# Mutating a minibinder against RecA

The target is Protein RecA.

Target sequence: MSDTAQDKKRAIELALSQIEKQYGKGSIMKLGDKSAVANVEVIPTGAMSLDAALGIGGVPRGRIVEIYGPEASGKTTLALSIVAQAQKTGGAAAYIDAEHAMDPKYAGNIGVDIDNLLISQPDTGEEALEITETLIRSNALDVIVIDSVAALVPKAEIEGDMGDSHMGLQARLMSQALRKITAVASRSKTCIIFINQIRMKIGVMFGNPETTPGGLALKFHASVRMDIRRIESIKQGEVNIGNRVRVKVLKNKMASPFRNAEFEIIFGQGISYVGDLLDLAVENNVVEKSGAWFSYGGERLGQGRENVREMLKANTDLLSQVENQVKAKLGMGGHPAPAPAENKEPEKEEGKRRGRK

Starting binder sequence: SYLSKFARALKRADDELEAYFVLDIFLNYAQEHGLFDKMKKENVSEENIERILKLINKIYSEDSSDLPESLNKLYKIAKAAQ

Folding the sequences together gives this model.
């Protein structure tokens, strides 16, 4: 036994313990210790393909998330889907509607509990951020959606003599508010979702990248940034009934970035969860497809994707079986999102015996 | 001029986050009012306009390591152009 090596190991571990006692758990760690990131609580998005692409099973609690894309890309639908998912587990949500455009009927069709959704329609970005901070400090909210960042960044008003003090003062107030929101959100475990629009290109003389209002500031404060775009129309006969969208995870502090998800948004209904699940099931060989026929476990499910999707929606036992097998294939099924955080030991949860993995 | 107001606000920013908001407020104005087209009419050279736009694109494209240097270059060009 090397007494010198063992003495150094004990001294380091004592120092780590003292640092954690003084500055909190996670203030220092060995680089090889992977458990710190794996303990982030999440809210599922309502699309299993996107939950998988995010790498942790949903959007992270206590973090800032940005969703951006062109008009009619599905930004609001995705944000409202996340609100609905949070509410399904008993969570509370708020919607800061600075655009004055939220549609309660559509939100209800997505699954949002409208009667318990807090809504605010602030007149200024400063008011919006102050209301947001107040809500976060209450420790009562699981998710807050801010729609949109474009409405938060002050418009420069044309006065006869617009002084540089106005621009600088507004920038300072917004900077201070964003720093406060980031800090308090982490402590309250509130997920803050900023919806952002793509700014019209400036400077037509050479190819400009797309930018977002306030997006440079969010580049450093968001843990997750998602780009959502319509990629094709969904038609039933000649009628356009929805859009297929692609979400690119452009920034991800929680897992590998640059993963994509594709799923359908049905007009008036929201994300087709069961359609997304069926597509994943086929891709992962949980459901077999031969021509137009779909089979599960050697039994025919039906003919045609839409018929099978409707049958799965109606048969909750079969849907749950397919869900569990797809989650297992994607590496998601062994670690359920916990209810409100407990003071758990810093290591992995005990696996519950739930059939075979 | 409006570039002078932008340059002074950018220089007075206490940190990078404040500077990012100064830039975003300026870009909102430029988009809404066609500022760069007006700058051509006000004898701001096309070379300086192209340098400003190129640096803005770089700032929005970059990881954090070069941002303070790029912001300082943008300040200097905006100041000199007015």
């Amino acid at each position: 036994m090397s007494d010198t090596a063992q003495d150094k190991k004990r001294a380091i571990e004592l120092a780590l313990s003292q640092i954690e006692k003084q500055y909190g758990k996670g203030s220092i760690m060995k680089l090889g210790d992977k458990s710190a990131v794996a303990n982030v609580e999440v809210i599922p998005t309502g699309a299993m393909s996107l939950d998988a692409a995010l790498g942790i099973g949903g959007v992270p609690r206590g973090r800032i998330v940005e969703i951006y894309g062109p008009e009619a890309s599905g930004k609001t639908t995705l944000a409202l889907s996340i609100v609905a998912q949070a509410q399904k587990t008993g969570g509370a949500a708020a919607y800061i509607d600075a655009e004055h455009a939220m549609d309660p009927k559509y939100a209800g069709n997505i699954g949002v509990d409208i009667d318990n959704l807090l809504i605010s329609q602030p007149d200024t970005g400063e008011e919006a951020l102050e209301i947001t901070e107040t809500l976060i400090r209450s420790n009562a909210l699981d998710v807050i959606v801010i729609d949109s960042v474009a409405a938060l960044v002050p418009k420069a008003e044309i006065e006869g003599d617009m002084g540089d003090s106005h621009m600088g003062l507004q920038a300072r107030l917004m900077s201070q508010a964003l720093r406060k929101i980031t800090a308090v959100a982490s402590r309250s475990k509130t997920c803050i979702i900023f919806i952002n629009q793509i700014r019209m290109k400036i400077g037509v003389m050479f190819g400009n990248p797309e930018t977002t209002p306030g997006g440079l500031a969010l580049k450093f404060h968001a843990s997750v940034r998602m780009d959502i775009r319509r990629i094709e129309s969904i038609k039933q006969g000649e009628v356009n009934i929805g859009n297929r969208v692609r979400v690119k995870v452009l920034k991800n502090k929680m897992a590998s970035p640059f993963r994509n998800a594709e799923f359908e948004i049905i007009f008036g209904q929201g994300i087709s969860y069961v359609g997304d699940l069926l597509d994943l099931a086929v891709e992962n060989n949980v459901v077999e497809k031969s021509g137009a026929w779909f089979s599960y476990g050697g039994e025919r499910l039906g003919q045609g994707r839409e018929n099978v999707r409707e049958m799965l929606k109606a048969n909750t036992d079969l849907l749950s079986q397919v869900e569990n097998q797809v989650k297992a294939k994607l590496g998601m099924g062994g670690h359920p999102a916990p209810a409100p955080a407990e003071n758990k030991e810093p290591e992995k949860e005990e696996g519950k015996r739930r059939g075979r993995k | 001029s409006y570039l002078s107001k932008f340059a002074r606000a950018l220089k007075r920013a206490d940190d990078e986050l404040e500077a990012y908001f100064v830039l975003d407020i300026f870009l909102n104005y430029a988009q809404e009012h066609g500022l760069f087209d007006k700058m051509k009419k006000e004898n701001v050279s096309e070379e300086n306009i192209e340098r400003i736009l190129k640096l803005i694109n770089k700032i929005y494209s970059e990881d954090s390591s070069d941002l303070p240097e790029s912001l300082n270059k943008l300040y200097k060009i905006a100041k000199a152009a007015q």

All structures and binding effects described here are computed, and it would take experiments to confirm them.

## Trial 1: E18D

E18, in the binder's second helix, rests against target A171 and R172 and forms a salt bridge with the arginine. Can a shorter acid do the same job?

Predicted affinity falls, so the starting design remains the parent sequence. D18 hydrogen-bonds to target S175 but loses the salt bridge and packing. With one methylene fewer, aspartate probably lacks the reach.

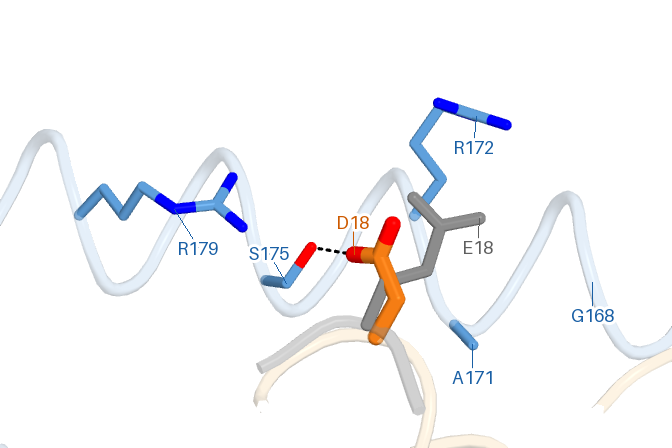
E18D beside target A171, R172 and S175, with the old side chain gray, the new one orange and target residues blue. Dashes in these pictures mark polar contacts in a single prediction; some don't hold up in repeat predictions, and the text doesn't count them.

## Trial 2: D14E

Binder D14, in the loop before helix 2, also pairs with target R172. What happens when this acid gets longer?

The prediction is about the same, and the mutation is not kept. E14 retains the bridge and adds packing against R172, while salt bridges from binder K5 to target D161 and binder D24 to target R199 disappear. This loop seems to accommodate either acid.

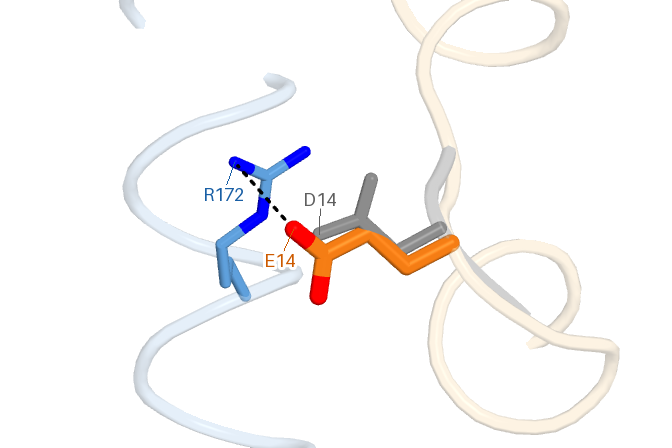
D14E beside target R172.

## Trial 3: Y2W/L23A/N28M

In binder helix 1, Y2 grazes target M162. In helix 2, L23 brushes target L216 and N28 hydrogen-bonds to target R199. How does the binder fare with a larger ring, a trimmed leucine and a nonpolar replacement for the amide?

It is predicted to bind far worse, and the parent sequence stays. No reliable bound structure emerges. Methionine cannot reproduce the amide's hydrogen bonding, which may contribute, but the mutations' effects cannot be separated.

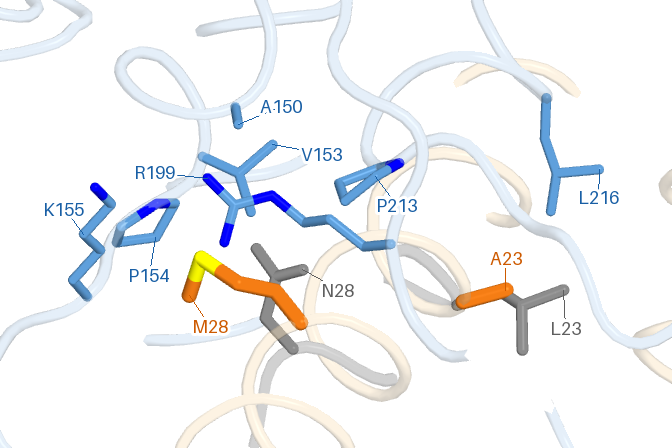
N28M and L23A, with target residues including V153, R199 and L216.

## Trial 4: V22K

V22, in binder helix 2, sits against target M167 and A171. Is there a place for lysine here?

Predicted affinity falls sharply, so valine stays. The variant cannot be placed on the target with confidence. A likely reason is that a long, charged side chain must shed water to enter this small nonpolar contact, where neither target residue offers an opposite charge.

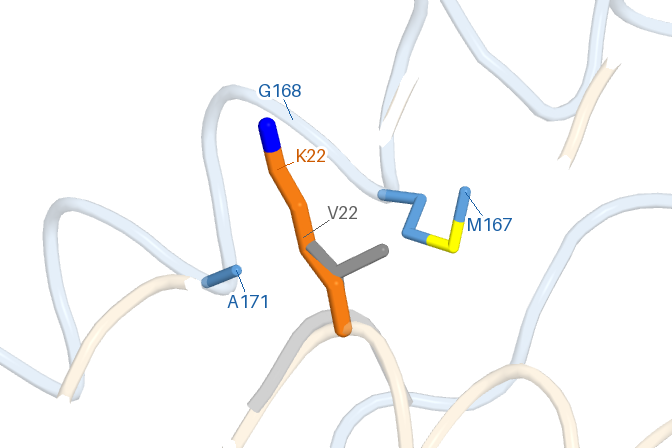
V22K near target M167, G168 and A171.

## Trial 5: L17W/E18W/E32Q

Along binder helix 2, L17 nestles among target S175, R179, A217 and H221, E18 pairs with target R172, and E32 only skims target K155. What comes of two tryptophans and a neutral amide?

The variant comes out far behind in the prediction and is dropped. Its binding geometry is uncertain. The bulky rings may crowd the interface, and position 18 gives up its charge, though no single mutation can be blamed.

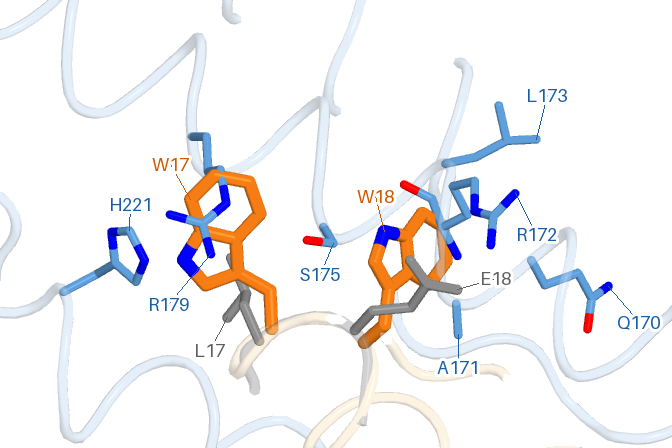
L17W and E18W overlaid on the parent sequence's pose, near target R172, S175, R179 and H221.

## Trial 6: L23A/Q31R/I59E

Binder Q31, in helix 2, lies against target R199 and I202. Target L216 meets I59 of binder helix 4 and, faintly, binder L23. What if L23 shrinks and the other two gain charges?

The design is predicted to bind worse and is set aside. R31 keeps contact with R199 but not I202, A23 still grazes L216, and E59 has no lasting partner. The binder shifts, gaining helix 1 contacts with target I158 and E159 while its D24 loses the bridge to R199. Adjacent positive charges and lost nonpolar packing are both plausible costs.

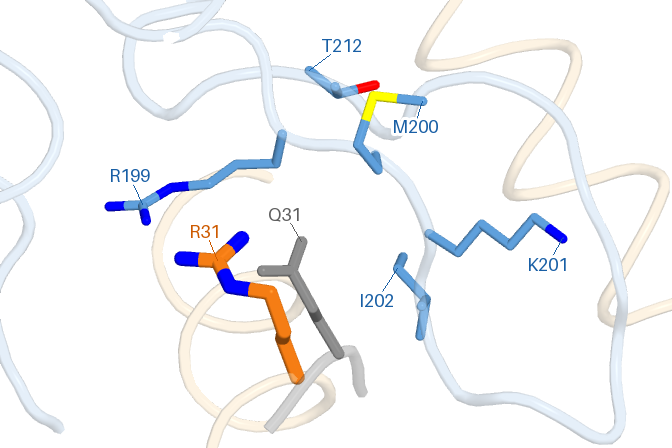
Q31R among target residues including R199, K201 and I202.

## Trial 7: Y20F

Y20, in binder helix 2, covers a nonpolar patch formed by target L216, A217 and F220. Does its hydroxyl matter?

Predicted affinity hardly moves, and the parent sequence keeps tyrosine. F20 touches the same residues, with a mix of contacts gained and lost elsewhere. The hydroxyl appears dispensable in this setting.

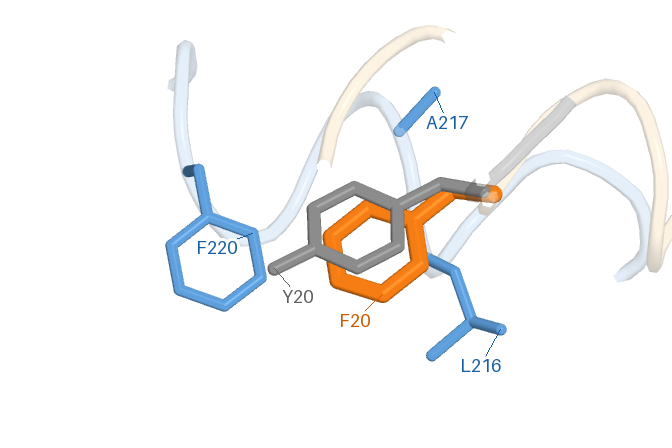
Y20F against target L216, A217 and F220.

## Trial 8: E18R/E62H/L67M

Binder E18 bridges to target R172, E62 in helix 4 makes a backbone hydrogen bond with target K219, and L67 in the following loop leans on target F220. How does a charge reversal at 18 fare alongside histidine and methionine at the other sites?

This combination comes out behind in the prediction and is not carried forward. There is no dependable model of its contacts. Repulsion between binder R18 and target R172 is a reasonable suspect, although the other mutations may share the cost.

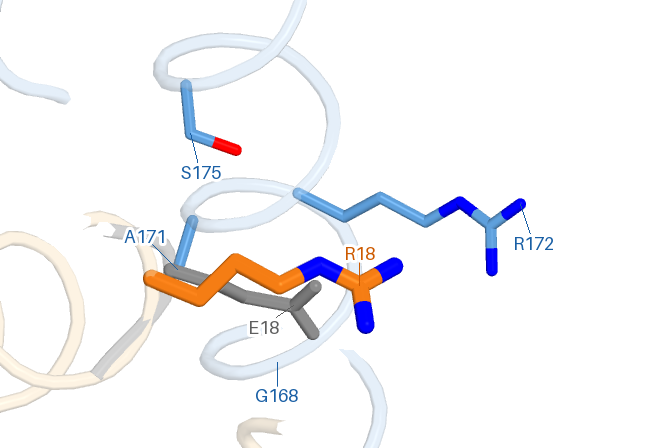
E18R near target G168, A171, R172 and S175.

## Trial 9: K54R

K54, in binder helix 4, makes only glancing contact with target F206. Does a different positive side chain change anything?

The two designs are roughly level in the prediction, so lysine stays. R54 finds no steady partner. Elsewhere, binder E50 and L53 leave F206, and binder D63 meets target K219. Position 54 seems peripheral.

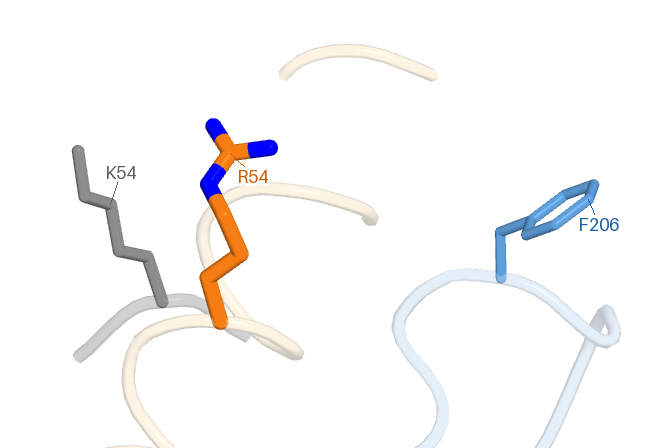
K54R near target F206.

## Trial 10: L53G

Also in binder helix 4, L53 contacts target I202 and F206. What follows from removing its side chain altogether?

Predicted binding is essentially unchanged, and the parent sequence stands. G53 scarcely reaches I202. Binder Q31 also loses its packing there, while binder N57 gains a hydrogen bond to the I202 backbone. Either these changes offset each other or this nonpolar contact contributes little.

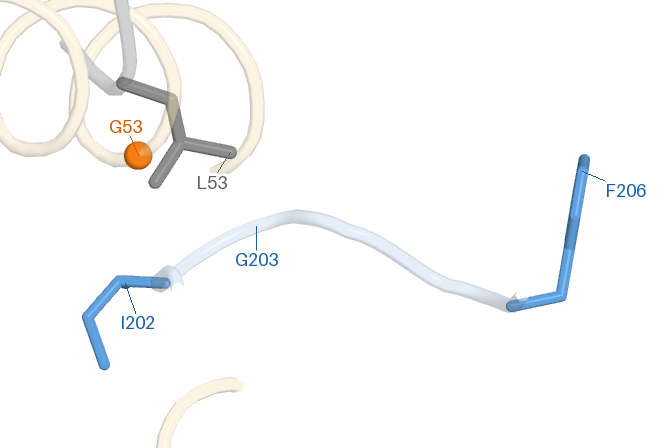
L53G beside target I202, G203 and F206.

## Trial 11: Y20I

Binder Y20 presents a flat ring to target L216, A217 and F220. How does a compact, branched side chain compare?

Predicted affinity rises, and the Y20I variant becomes the parent sequence. I20 touches the same residues, while target R199 loses its bridge to binder D24 and its packing with binder Q31. Isoleucine may fit the nonpolar patch more comfortably in this pose, but the contacts alone do not explain the gain.

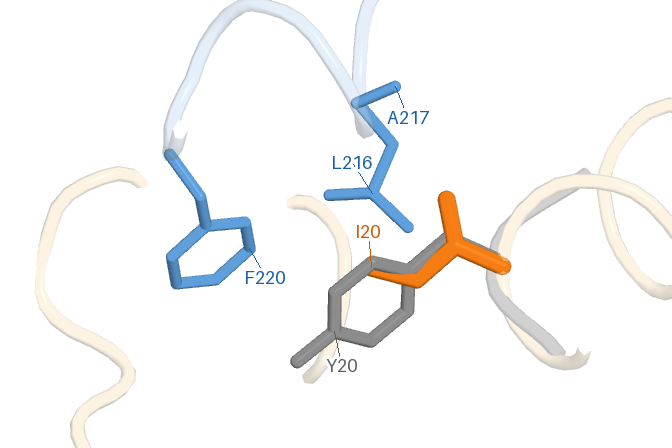
Y20I against target L216, A217 and F220.

## Trial 12: E18P/Q31M/L53F

In the new parent sequence, E18 still pairs with target R172, Q31 lightly touches target R199 and I202, and L53 rests on I202. What happens with proline, methionine and phenylalanine in their places?

Predicted affinity falls steeply, and none is kept. No trustworthy bound arrangement is found. Proline removes the acid and lacks the backbone NH used in helical hydrogen bonding, so it could disturb helix 2, though it is not tested alone.

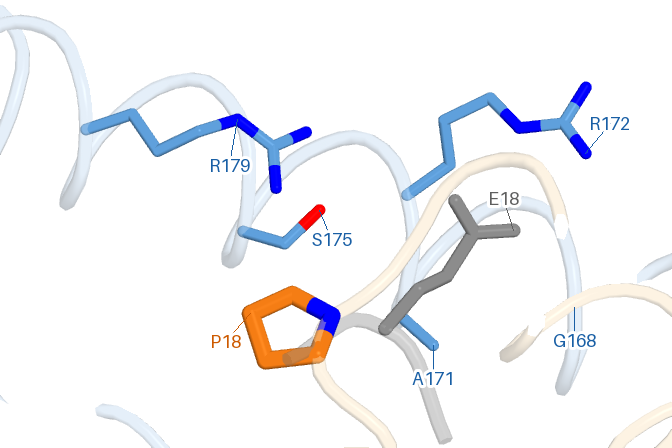
E18P overlaid on the parent sequence's pose, near target A171, R172 and S175.

## Trial 13: L53M

Binder L53 lies against target I202. Would flexible methionine suit that surface differently?

The variant is predicted to bind about as well, so leucine remains. M53 merely brushes target G203, and binder L27 and N57 lose nearby packing, while binder L17 gains contact with target L178. As with glycine, the result suggests that little depends on this side chain.

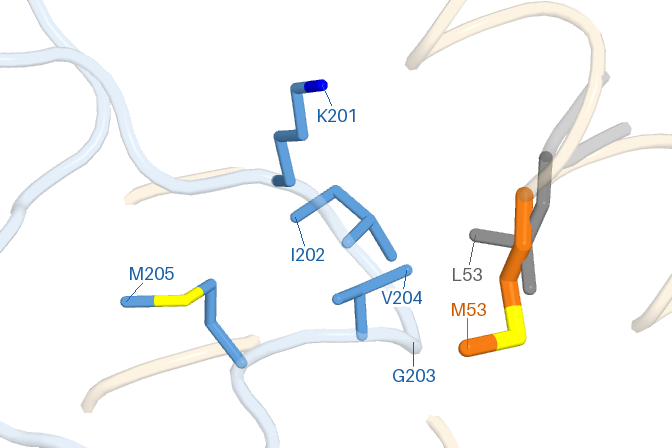
L53M beside the target stretch from K201 to M205.

## Trial 14: E18M/N57D/E62A

Binder E18 forms its salt bridge with target R172. In helix 4, N57 now touches target P209 and E62 pairs with target R225. What is the effect of removing two acids and adding one elsewhere?

The prediction puts this variant behind, leaving the parent sequence unchanged. M18 fits against target G168, A171 and R172, D57 bridges to target K201, and A62 just reaches target K219. Binder R12 also loses its backbone hydrogen bond with R172. The new contacts apparently fail to make up for the lost polar ones.

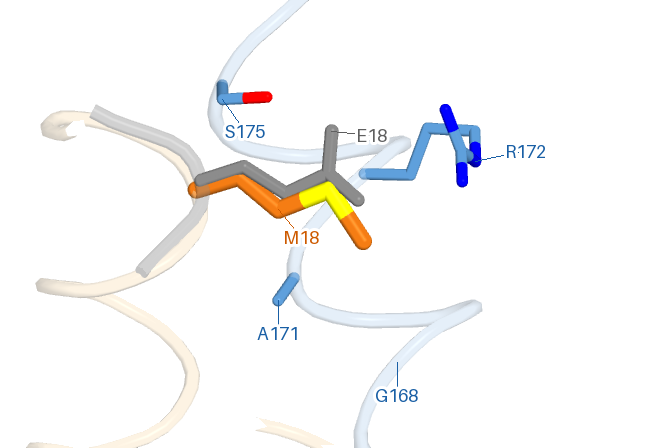
E18M near target G168, A171, R172 and S175.

## Trial 15: E16D/I20Y/D66G

Neither E16, in binder helix 2, nor D66, in the loop after helix 4, has a steady target contact. Binder I20 sits on target L216, A217 and F220. What if tyrosine returns, together with a shorter acid at 16 and glycine at 66?

The variant is predicted to bind far better and becomes the parent sequence. D16 still has no regular partner, Y20 contacts A217 and F220, and G66 grazes target Y68. The pose shifts: binder Y2 and K5 gain hydrogen bonds to target E159 and the I158 backbone, respectively, while some contacts lapse, including binder V22 with target M167.

Since I20Y restores the starting residue, the advantage over the starting design belongs to E16D/D66G, though neither is tested alone. Glycine may let the loop adopt a new shape and the binder settle differently. The mutated residues' own contacts explain little.

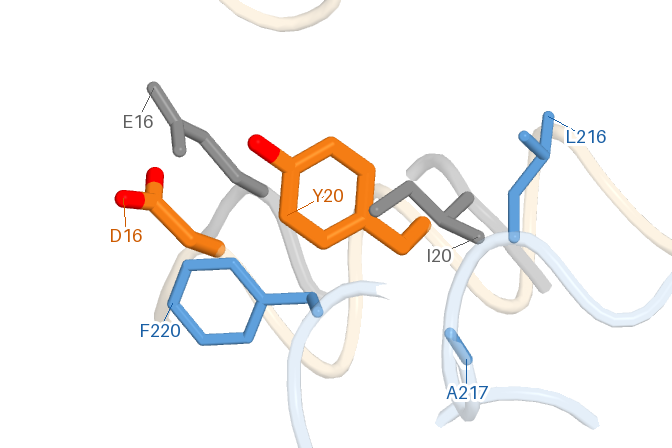
I20Y and E16D, with target L216, A217 and F220.

## Trial 16: D24G/E32D/L71G

In binder helix 2, D24 now hydrogen-bonds to the backbone of target G215, L216 and A217, while E32 has no stable contact. L71, in helix 5, leans on L216. How does the design respond to two glycines and a shorter acid?

It comes out far behind in the prediction and is discarded, with its placement on the target unresolved. Losing the carboxylate that engages the target backbone is a likely cost. Lost leucine packing and glycine's tendency to loosen helices could matter too.

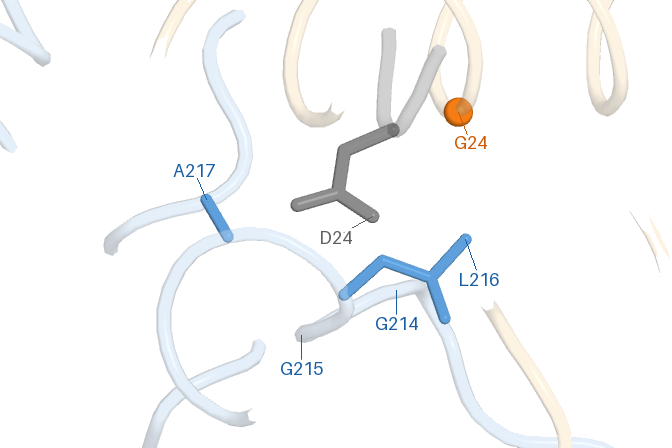
D24G overlaid on the parent sequence's pose, beside target G214, G215, L216 and A217.

## Trial 17: S65T

Binder S65, in the loop after helix 4, makes a backbone hydrogen bond with target K219. Does an extra methyl group make a difference?

Predicted affinity holds about steady, and serine is retained. T65 preserves the bond, as might be expected of a backbone interaction. Contacts from binder Y29 to target E157 and binder L71 to target L216 drop away without an evident penalty.

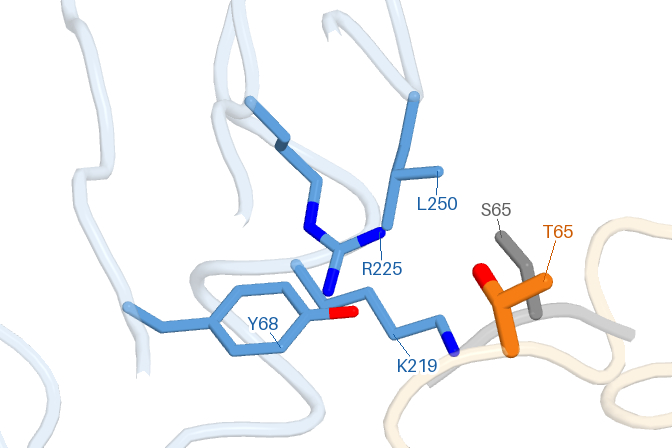
S65T near target Y68, K219, R225 and L250.

## What the predictions favor against RecA

The best design overall is the trial 15 variant. It differs from the start only by E16D/D66G and is predicted to bind far better, with a confidently modelled interface.

Final binder sequence: SYLSKFARALKRADDDLEAYFVLDIFLNYAQEHGLFDKMKKENVSEENIERILKLINKIYSEDSSGLPESLNKLYKIAKAAQ

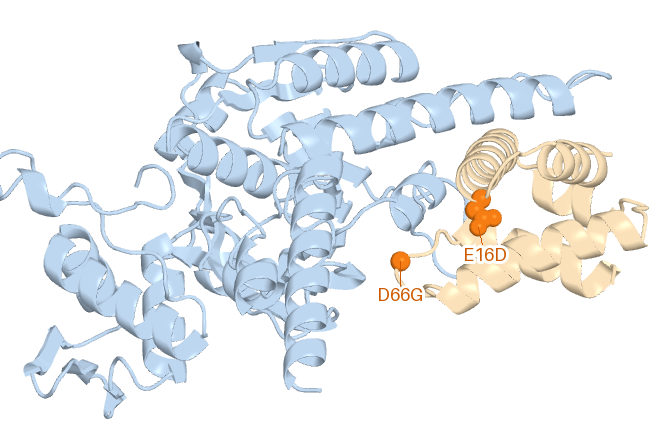
The final complex, with the target pale blue, the binder pale orange and the side chains that differ from the start as orange spheres.

The predictions favor a nonpolar face on binder helix 2. L17, F21, V22, I25 and F26 cover a target surface that includes M167, A171, M174, L178 and A217. Binder position 20 suits a hydrophobic group against target A217 and F220: isoleucine leads in the starting background, but the best design carries tyrosine.

Polar contacts surround this core. Binder D14 and E18 pair with target R172, with either acid tolerated at 14 and glutamate preferred at 18. Binder D15 pairs with target R179, binder R8 and R12 with target D164, and binder D24 engages the target backbone from G215 to A217. On the flanks, binder Y2, K5 and Y29 hold the target loop from E157 to G160, while binder D63, S65 and L67 meet target K219. Many of these roles rest on the modelled structure alone.

The predictions argue against lysine at binder position 22 and against replacing E18. Less directly, since these mutations come in groups, they discourage tryptophan at 17 and glycine at 24. Single mutations at 53 and 54 make little difference, and the final pose has no steady contact with target I202 or F206. Positions with little or no target contact still deserve attention, as the pair at 16 and 66 shows.